# Designing a nanobody against a DUF1987 protein

The target is a DUF1987 domain-containing protein from a Bacteroidales bacterium.

Target sequence: MKRKAPVSKDLIIEATRTTLGVEYLYSKGVLRLLGDSYPENAADFFQPLLQWVNEYVRVPHEQTTVEFRVKYFNTSSSRYIFQIMEILHVFEAQGNTVQVVWRSQGQDDDMLETWRELMDELEMVYTVESE

Starting nanobody, numbered sequentially along its chain: QVQLVESGGGLVQAGGSLRLSCAASGFTYRIHLTHWYRQAPGKEREWVAAITGRKGTAHYADSVKGRFTISRDNAKNTVYLQMNSLKPEDTAVYYCNVAFNDDSDRQRRYWGQGTQVTVSS

Computed backbone of the complex, before any changes:
């Protein structure tokens, strides 16, 4: 079981078949989510991510890059993704640079439109990259 | 052709007021977020205020809360910064910055050229 917020303050969680990989790299300002998300208990999975992001945004950061390499996320996951991005949207509105990237593999990307709707609701600017 | 034109700067006595404008033209996309920044001589650029394009949610730096108000007129594609109770330490070049998504799903950010605000004692 990986510890959260070591001396480097990074949060690294390995992906499983049903839960996202997490690479939240404090000093680099990179917040990456990878894989599939339909956890049995979404609150247990996402609460450490919310805690980490709330701590991260307490101070200015010159550059923050949020990257989604996500194939699937269910409805309970989407609620937590929205909360994470809401924190980052406020952070950006307070004068911190935030780049948001959805990495599409050029395949049928069923979740992209759902993700776009979440970002549009937040008024979050983003880039979609594809092969 | 995209353009940002800042205006409303000038010389004003302490305690006075100015209204800055950031007018965007040539944009065919909705601007999601507009910031005002300022930079005094010999100092780093400082964030001042922001407003979201659709909901109109405003955010302020602590140094200006209660004195400055950011607002927008979407029909004119213009954001305003009303500056009241001005102090000499508000003297700076004020810049606007806008963020939006283009038709290719790419985030874009543009800076204005700045407008000088000088507050005399």
């Amino acid at each position: 079981m990986k510890r959260k917020a070591p001396v480097s303050k990074d949060l690294i969680i390995e992906a499983t078949r049903t839960t996202l990989g997490v690479e939240y790299l404090y000093s680099k300002g990179v917040l990456r989510l990878l894989g599939d998300s339909y956890p049995e208990n979404a609150a247990d999975f996402f609460q450490p991510l919310l805690q980490w992001v709330n701590e991260y945004v307490r101070v200015p950061h010159e550059q923050t890059t949020v990257e989604f390499r996500v194939k699937y996320f269910n409805t309970s996951s989407s609620r937590y993704i929205f909360q994470i991005m809401e924190i980052l949207h406020v952070f950006e509105a307070q004068g911190n640079t935030v780049q948001v990237v959805w990495r599409s593999q050029g395949q049928d990307d069923d979740m992209l439109e759902t993700w776009r709707e979440l970002m549009d609701e937040l008024e979050m600017v983003y880039t979609v990259e594809s092969e | 052709q995209v353009q940002l034109v800042e205006s409303g700067g000038g010389l004003v006595q302490a305690g006075g007021s100015l209204r800055l404008s950031c007018a965007a033209s040539g944009f065919t996309y909705r601007i999601h977020l507009t910031h005002w920044y300022r930079q005094a001589p010999g100092k780093e650029r400082e964030w001042v205020a922001a407003i979201t394009g659709r909901k109109g949610t405003a955010h302020y730096a602590d140094s200006v809360k209660g004195r400055f108000t950011i607002s927008r007129d979407n029909a004119k594609n213009t954001v305003y910064l009303q500056m009241n109770s001005l102090k000499p330490e508000d003297t700076a070049v004020y810049y606007c910055n806008v963020a939006f998504n283009d038709d290719s799903d790419r985030q874009r950010r543009y800076w204005g050229q700045g407008t000088q605000v000088t507050v005399s004692s």

All structures and binding changes here are computed predictions, not measurements.

## CDR1, CDR2 and the acidic patch

The first variant combined H35A and K55Y. The binder's His35, in CDR1, had hydrogen-bonded to the backbone of target Glu92 and Ala93, while Lys55 in CDR2 formed a salt bridge with target Glu121 and a backbone hydrogen bond to Glu123. Our model estimated that the pair greatly diminished binding. No reliable pose emerged, so either lost side chain could have been responsible.

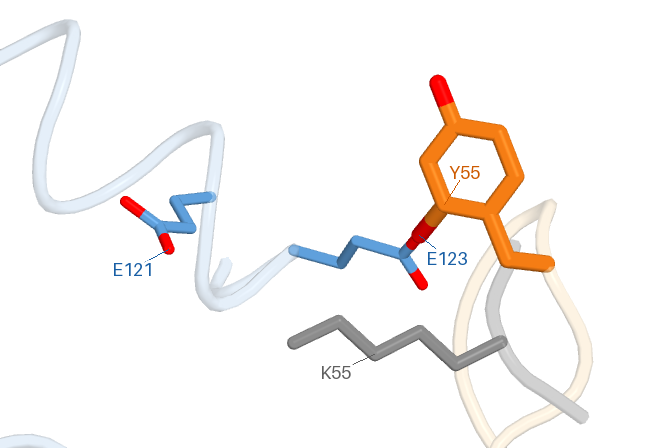
K55Y near target Glu121 and Glu123, with the old side chain gray, the new one orange and target residues blue. Dashes in these pictures mark polar contacts in a single prediction; the description keeps to bonds found in a majority of the models.

Next came H32K in CDR1 and F100Y in CDR3. His32 had rested against target Glu123 and Val125, and Phe100 only grazed Val125. The predicted interaction benefited, making this the baseline, the design to build on. Lys32 kept the packing, adding a salt bridge to target Asp120 and a hydrogen bond to the Met124 backbone. Tyr100 stayed peripheral, and binder Arg30 paired with Glu123. A long, positive side chain plausibly suited this acidic patch, though the mutations were not separated.

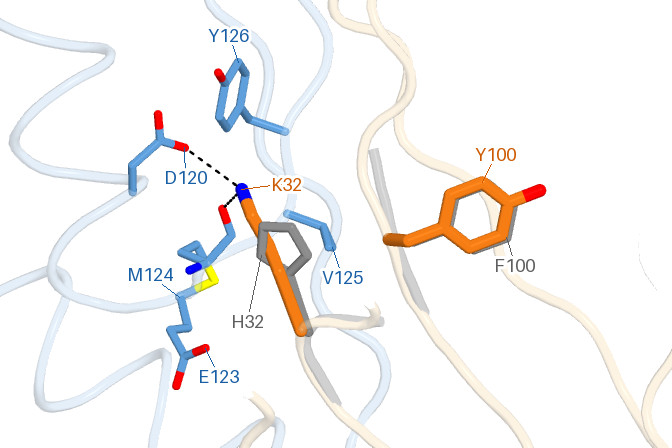
H32K and F100Y beside target Asp120 and Glu123 through Tyr126.

G53S and G56K both changed CDR2, where Gly53 had bonded to target Glu123 through its backbone and Gly56 had no lasting contact. Predicted binding surpassed that of the baseline, and both were kept. Ser53 made the same bond and Lys56 found no partner. Elsewhere, binder Gln107 gained a hydrogen bond to the target's Val100 backbone, while Arg30 lost its link to Glu123 and Arg54 its link to Asp120. These contacts offered no clear explanation.

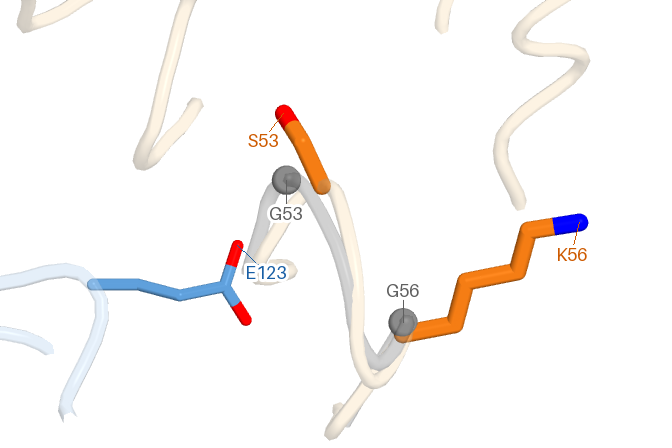
G53S and G56K near target Glu123.

## The acidic patch and the CDR3 strand

The next variant carried K32E, T52S, D105L and R106Y. Lys32 had paired with target Asp120, and Thr52 hydrogen-bonded to Glu123. In CDR3, Asp105 had a salt bridge to target Arg116 and a backbone pairing with Val128, while Arg106 lay against Thr127 and paired with Glu129. With these changes, the binder was expected to bind more loosely. Ser52 kept its bond, but both CDR3 salt bridges vanished, and Glu32 sat close to the negative Asp120 and Glu123. That repulsion probably contributed.

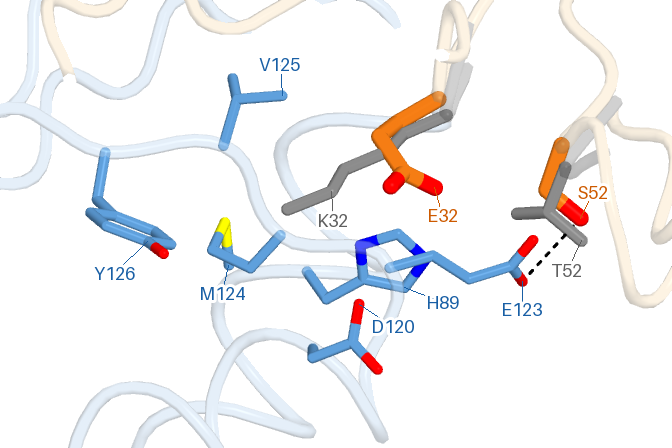
K32E and T52S with target residues including His89, Asp120 and Glu123.

H35R, R54L, D105W and R106Y followed. His35 had touched target Ala93, Arg54 had a salt bridge to Glu121, and Asp105 and Arg106 held their charge pairs. In a word, the prediction was neutral, so the baseline stayed. Arg35 reached the backbone of target Glu92 and Asn96, Leu54 still lay against Glu123, and Trp105 covered Arg116 and Val128. Tyr106 retained the Thr127 contact. The salt bridges at all these sites were gone, so they were either dispensable or offset by the new contacts.

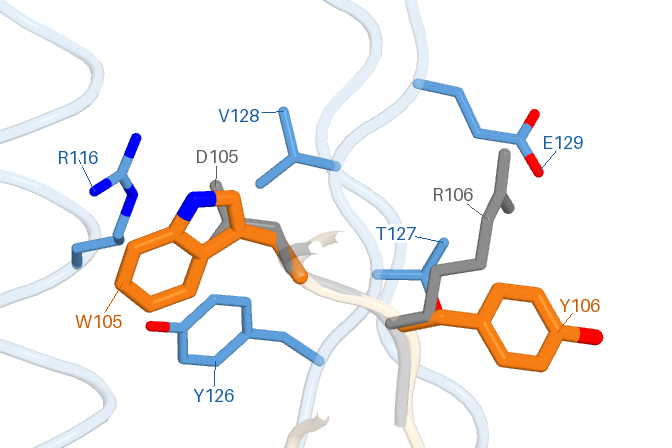
D105W and R106Y beside target Arg116 and Tyr126 through Glu129.

D105E and R106I revisited the binder residues paired with target Arg116 and Glu129. Our model estimated that they left binding about the same, and they were set aside. Glu105 preserved the salt bridge and the Val128 pairing, whereas Ile106 only brushed target Tyr126 and Thr127. The link to Glu129 apparently mattered little.

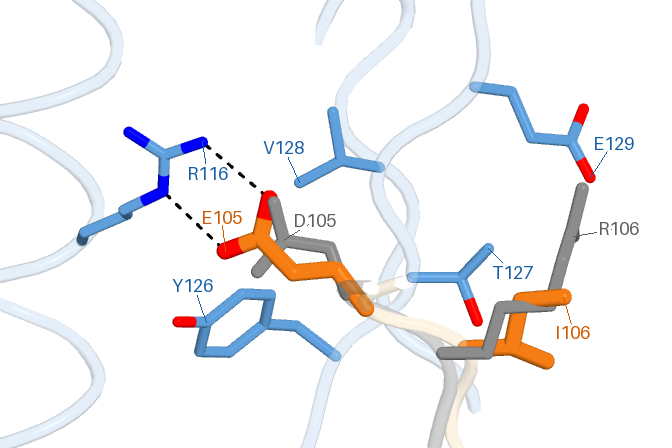
D105E and R106I with target Arg116, Val128, Glu129 and their neighbors.

K32H and D105G replaced the binder's partners for target Asp120 and Arg116. The modelled interaction suffered badly. His32 packed only against target Val125, and Gly105 lost both the salt bridge and the backbone pairing with Val128. Binder Gln107 also lost its backbone pairing with target Tyr126. Glycine's flexibility may have loosened this stretch of CDR3, compounding the loss of the lysine.

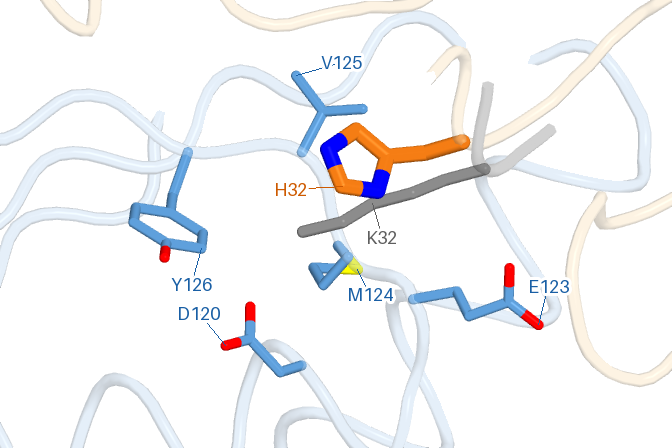
K32H near target Asp120, Glu123 and Val125.

Another variant combined K32I, L33V, K55Y and N101L. The binder's lysines had paired with target Asp120 and Glu121, Leu33 sat against Glu92 and Ala93, and Asn101 hydrogen-bonded to the Tyr126 backbone. Predicted binding trailed far behind the baseline, with no dependable pose. Putting hydrophobic groups against acidic side chains and polar backbone was a plausible cause. K55Y had now appeared in both variants lacking a pose, though never alone.

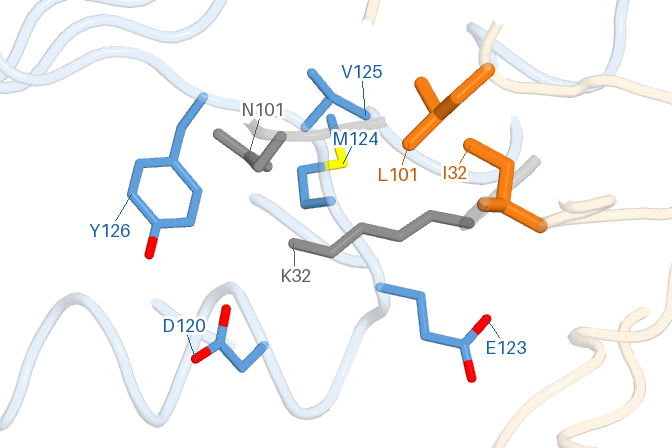
K32I and N101L near target Asp120 and Glu123 through Tyr126.

## The rim of the interface

S53G, T57I, S104Y and R108K came next. Of the original residues, only Ser53 had a steady contact, its backbone bond to target Glu123. The binder was expected to bind much as before, and the baseline stood. Gly53 made the same bond, which needs no side chain, and the other new residues stayed clear of the target.

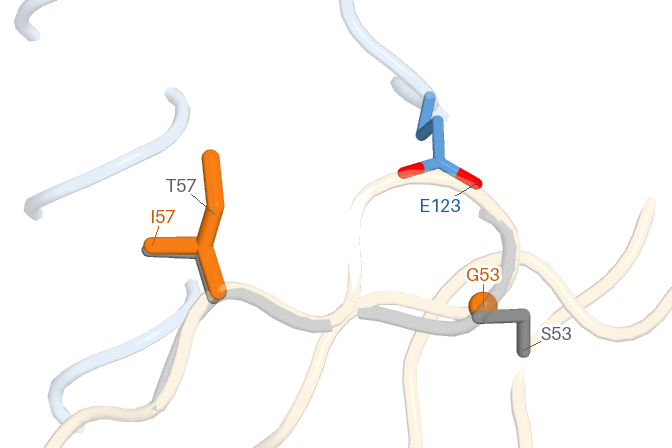
S53G and T57I near target Glu123.

R30P changed a CDR1 residue with no stable contact in the baseline, and was paired with D105E opposite target Arg116. The computed verdict was neutral, and neither was adopted. Pro30 stayed off the interface, while Glu105 reproduced aspartate's contacts, suggesting that either acid could span the gap.

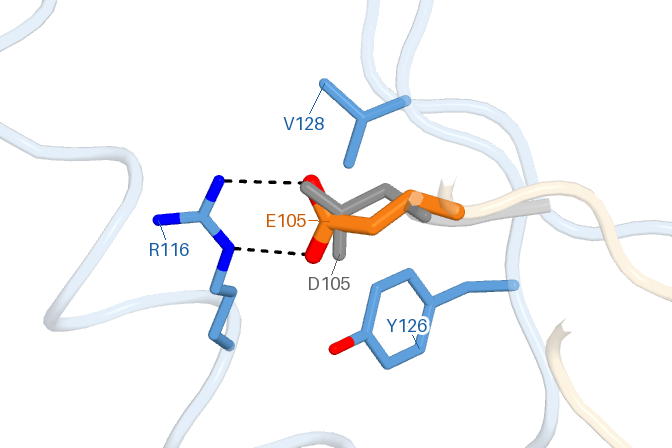
D105E beside target Arg116, Tyr126 and Val128.

A58P altered a noncontacting CDR2 residue, with D105E again replacing the partner of target Arg116. Our model estimated no real change in binding, so the baseline remained. Pro58 found no partner. Glu105 added a hydrogen bond to target Tyr126, a reminder that an extra bond need not improve a prediction.

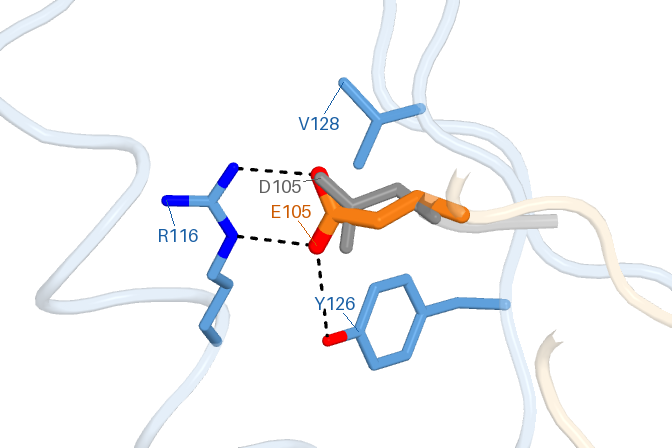
D105E with target Tyr126, Arg116 and Val128.

Y29T in CDR1 and R108K in CDR3 replaced residues that had no consistent hold on the target. The predicted interaction was essentially unaffected, and the baseline was retained. Neither replacement made steady contact, which probably explained the tolerance.

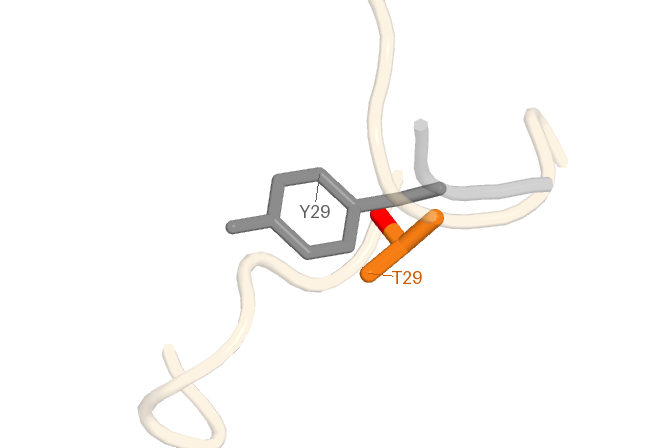
Y29T, with no target residue close enough to draw.

## The helix contact and CDR3

L33I, Y100D, R106E and R109K were tested together. Leu33 had packed against the target helix at Glu92 and Ala93, Tyr100 grazed Val125, and Arg106 paired with Glu129. Arg109 had a salt bridge to target Glu92 and a hydrogen bond to the Val98 backbone. Modelled binding fell far short of the baseline, and no trustworthy pose was found. The added acids may have been repelled by the acidic surface, or lysine may have failed to reproduce arginine's bonding.

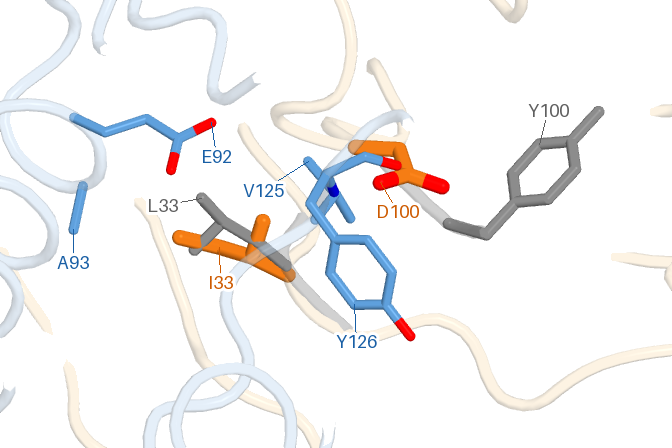
L33I and Y100D laid onto the earlier design's pose, near target Glu92, Ala93, Val125 and Tyr126.

L33I was then paired with D105I, changing the residues against target Glu92 and Ala93 and against Arg116 and Val128. This binder was predicted to hold the target more loosely. Ile33 touched only Ala93, and Ile105 kept only the backbone pairing with Val128. Isoleucine branches close to the backbone and may have fitted one or both sites poorly. Charge loss alone seemed an incomplete explanation, since the Trp105 variant had held up.

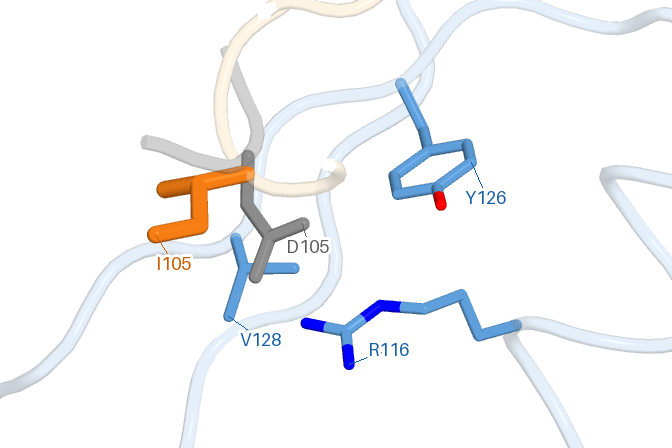
D105I beside target Arg116, Tyr126 and Val128.

Y29T, R30P, D105E and R106I were combined next. Tyr29 and Arg30 had lacked steady contacts, while Asp105 and Arg106 paired with target Arg116 and Glu129. In a word, the prediction was better, and this became the baseline. Glu105 kept aspartate's contacts, Ile106 gave up the Glu129 bridge, and Thr29 and Pro30 stayed off the target. Binder Gln107 gained a bond to the target's Val98 backbone, but that had also occurred without benefit. Each mutation had appeared in a neutral variant, and the contacts did not explain their joint gain.

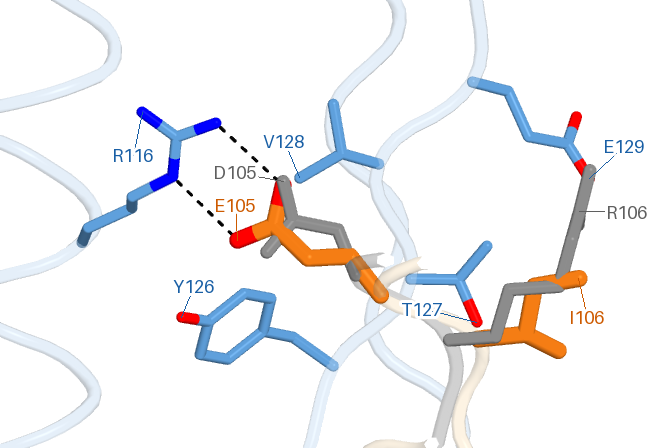
D105E and R106I near target Arg116 and Tyr126 through Glu129.

K32H and E105D restored the starting residues in place of the partners of target Asp120 and Arg116. Our model estimated that this diminished binding. Asp105 matched glutamate's contacts, but His32 lost the Asp120 salt bridge and the bond to the Met124 backbone. Shorter and usually uncharged, histidine was the likelier cause, although it was not tested alone.

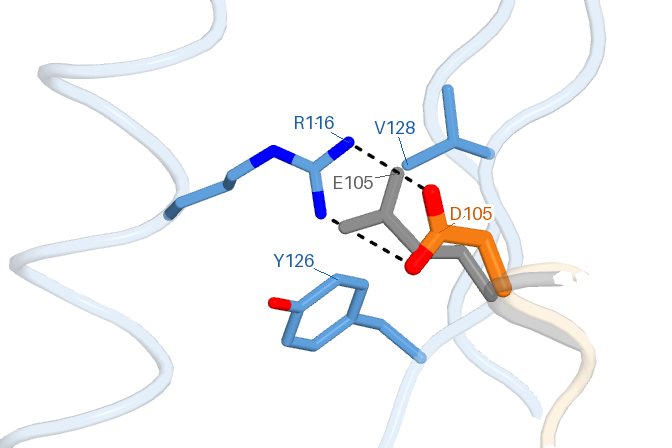
E105D beside target Arg116, Tyr126 and Val128.

## What this target wants

The best design carried Y29T, R30P, H32K, G53S, G56K, F100Y, D105E and R106I. It had a confidently modelled interface and far better predicted binding than the start.

Final sequence: QVQLVESGGGLVQAGGSLRLSCAASGFTTPIKLTHWYRQAPGKEREWVAAITSRKKTAHYADSVKGRFTISRDNAKNTVYLQMNSLKPEDTAVYYCNVAYNDDSEIQRRYWGQGTQVTVSS

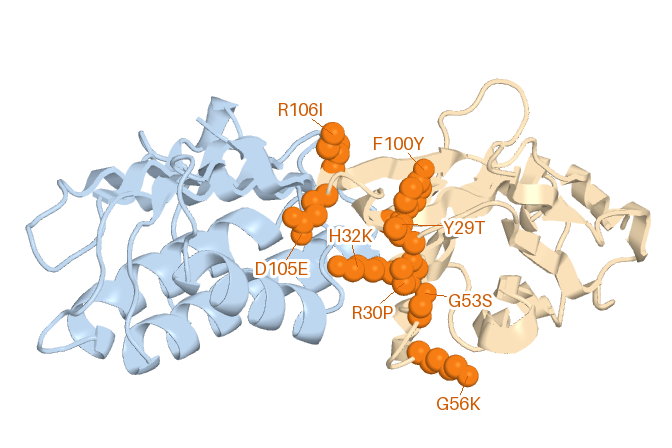
The final complex, with the target pale blue, the binder pale orange and side chains that differ from the start as orange spheres.

The predictions favor positive charge facing the target's Asp120, Glu121 and Glu123. Binder Lys32 had the strongest support, since every variant replacing it fared worse, always alongside other mutations. Lys55 also looked worth keeping, whereas Arg54 was replaceable in one combination.

At the target helix around Glu92 and Ala93, they favor Leu33 for packing and a hydrogen-bond donor, histidine or arginine, at binder position 35. Framework Trp47 and the Arg109 salt bridge to Glu92 completed this contact, though neither was probed alone.

Along target Tyr126 to Val128, they favor preserving the hydrogen bonds from binder Asn101 and Gln107 and the backbone pairing at position 105. Glutamate or aspartate there matched target Arg116, and tryptophan was tolerated in one combination. Binder positions 29, 30, 57, 58, 104, 106 and 108 accepted substitutions.

The predictions argue against new acids near the acidic patch, glycine at 105, tyrosine at 55, and valine or isoleucine at 33, with the caution that each was seen only in combination.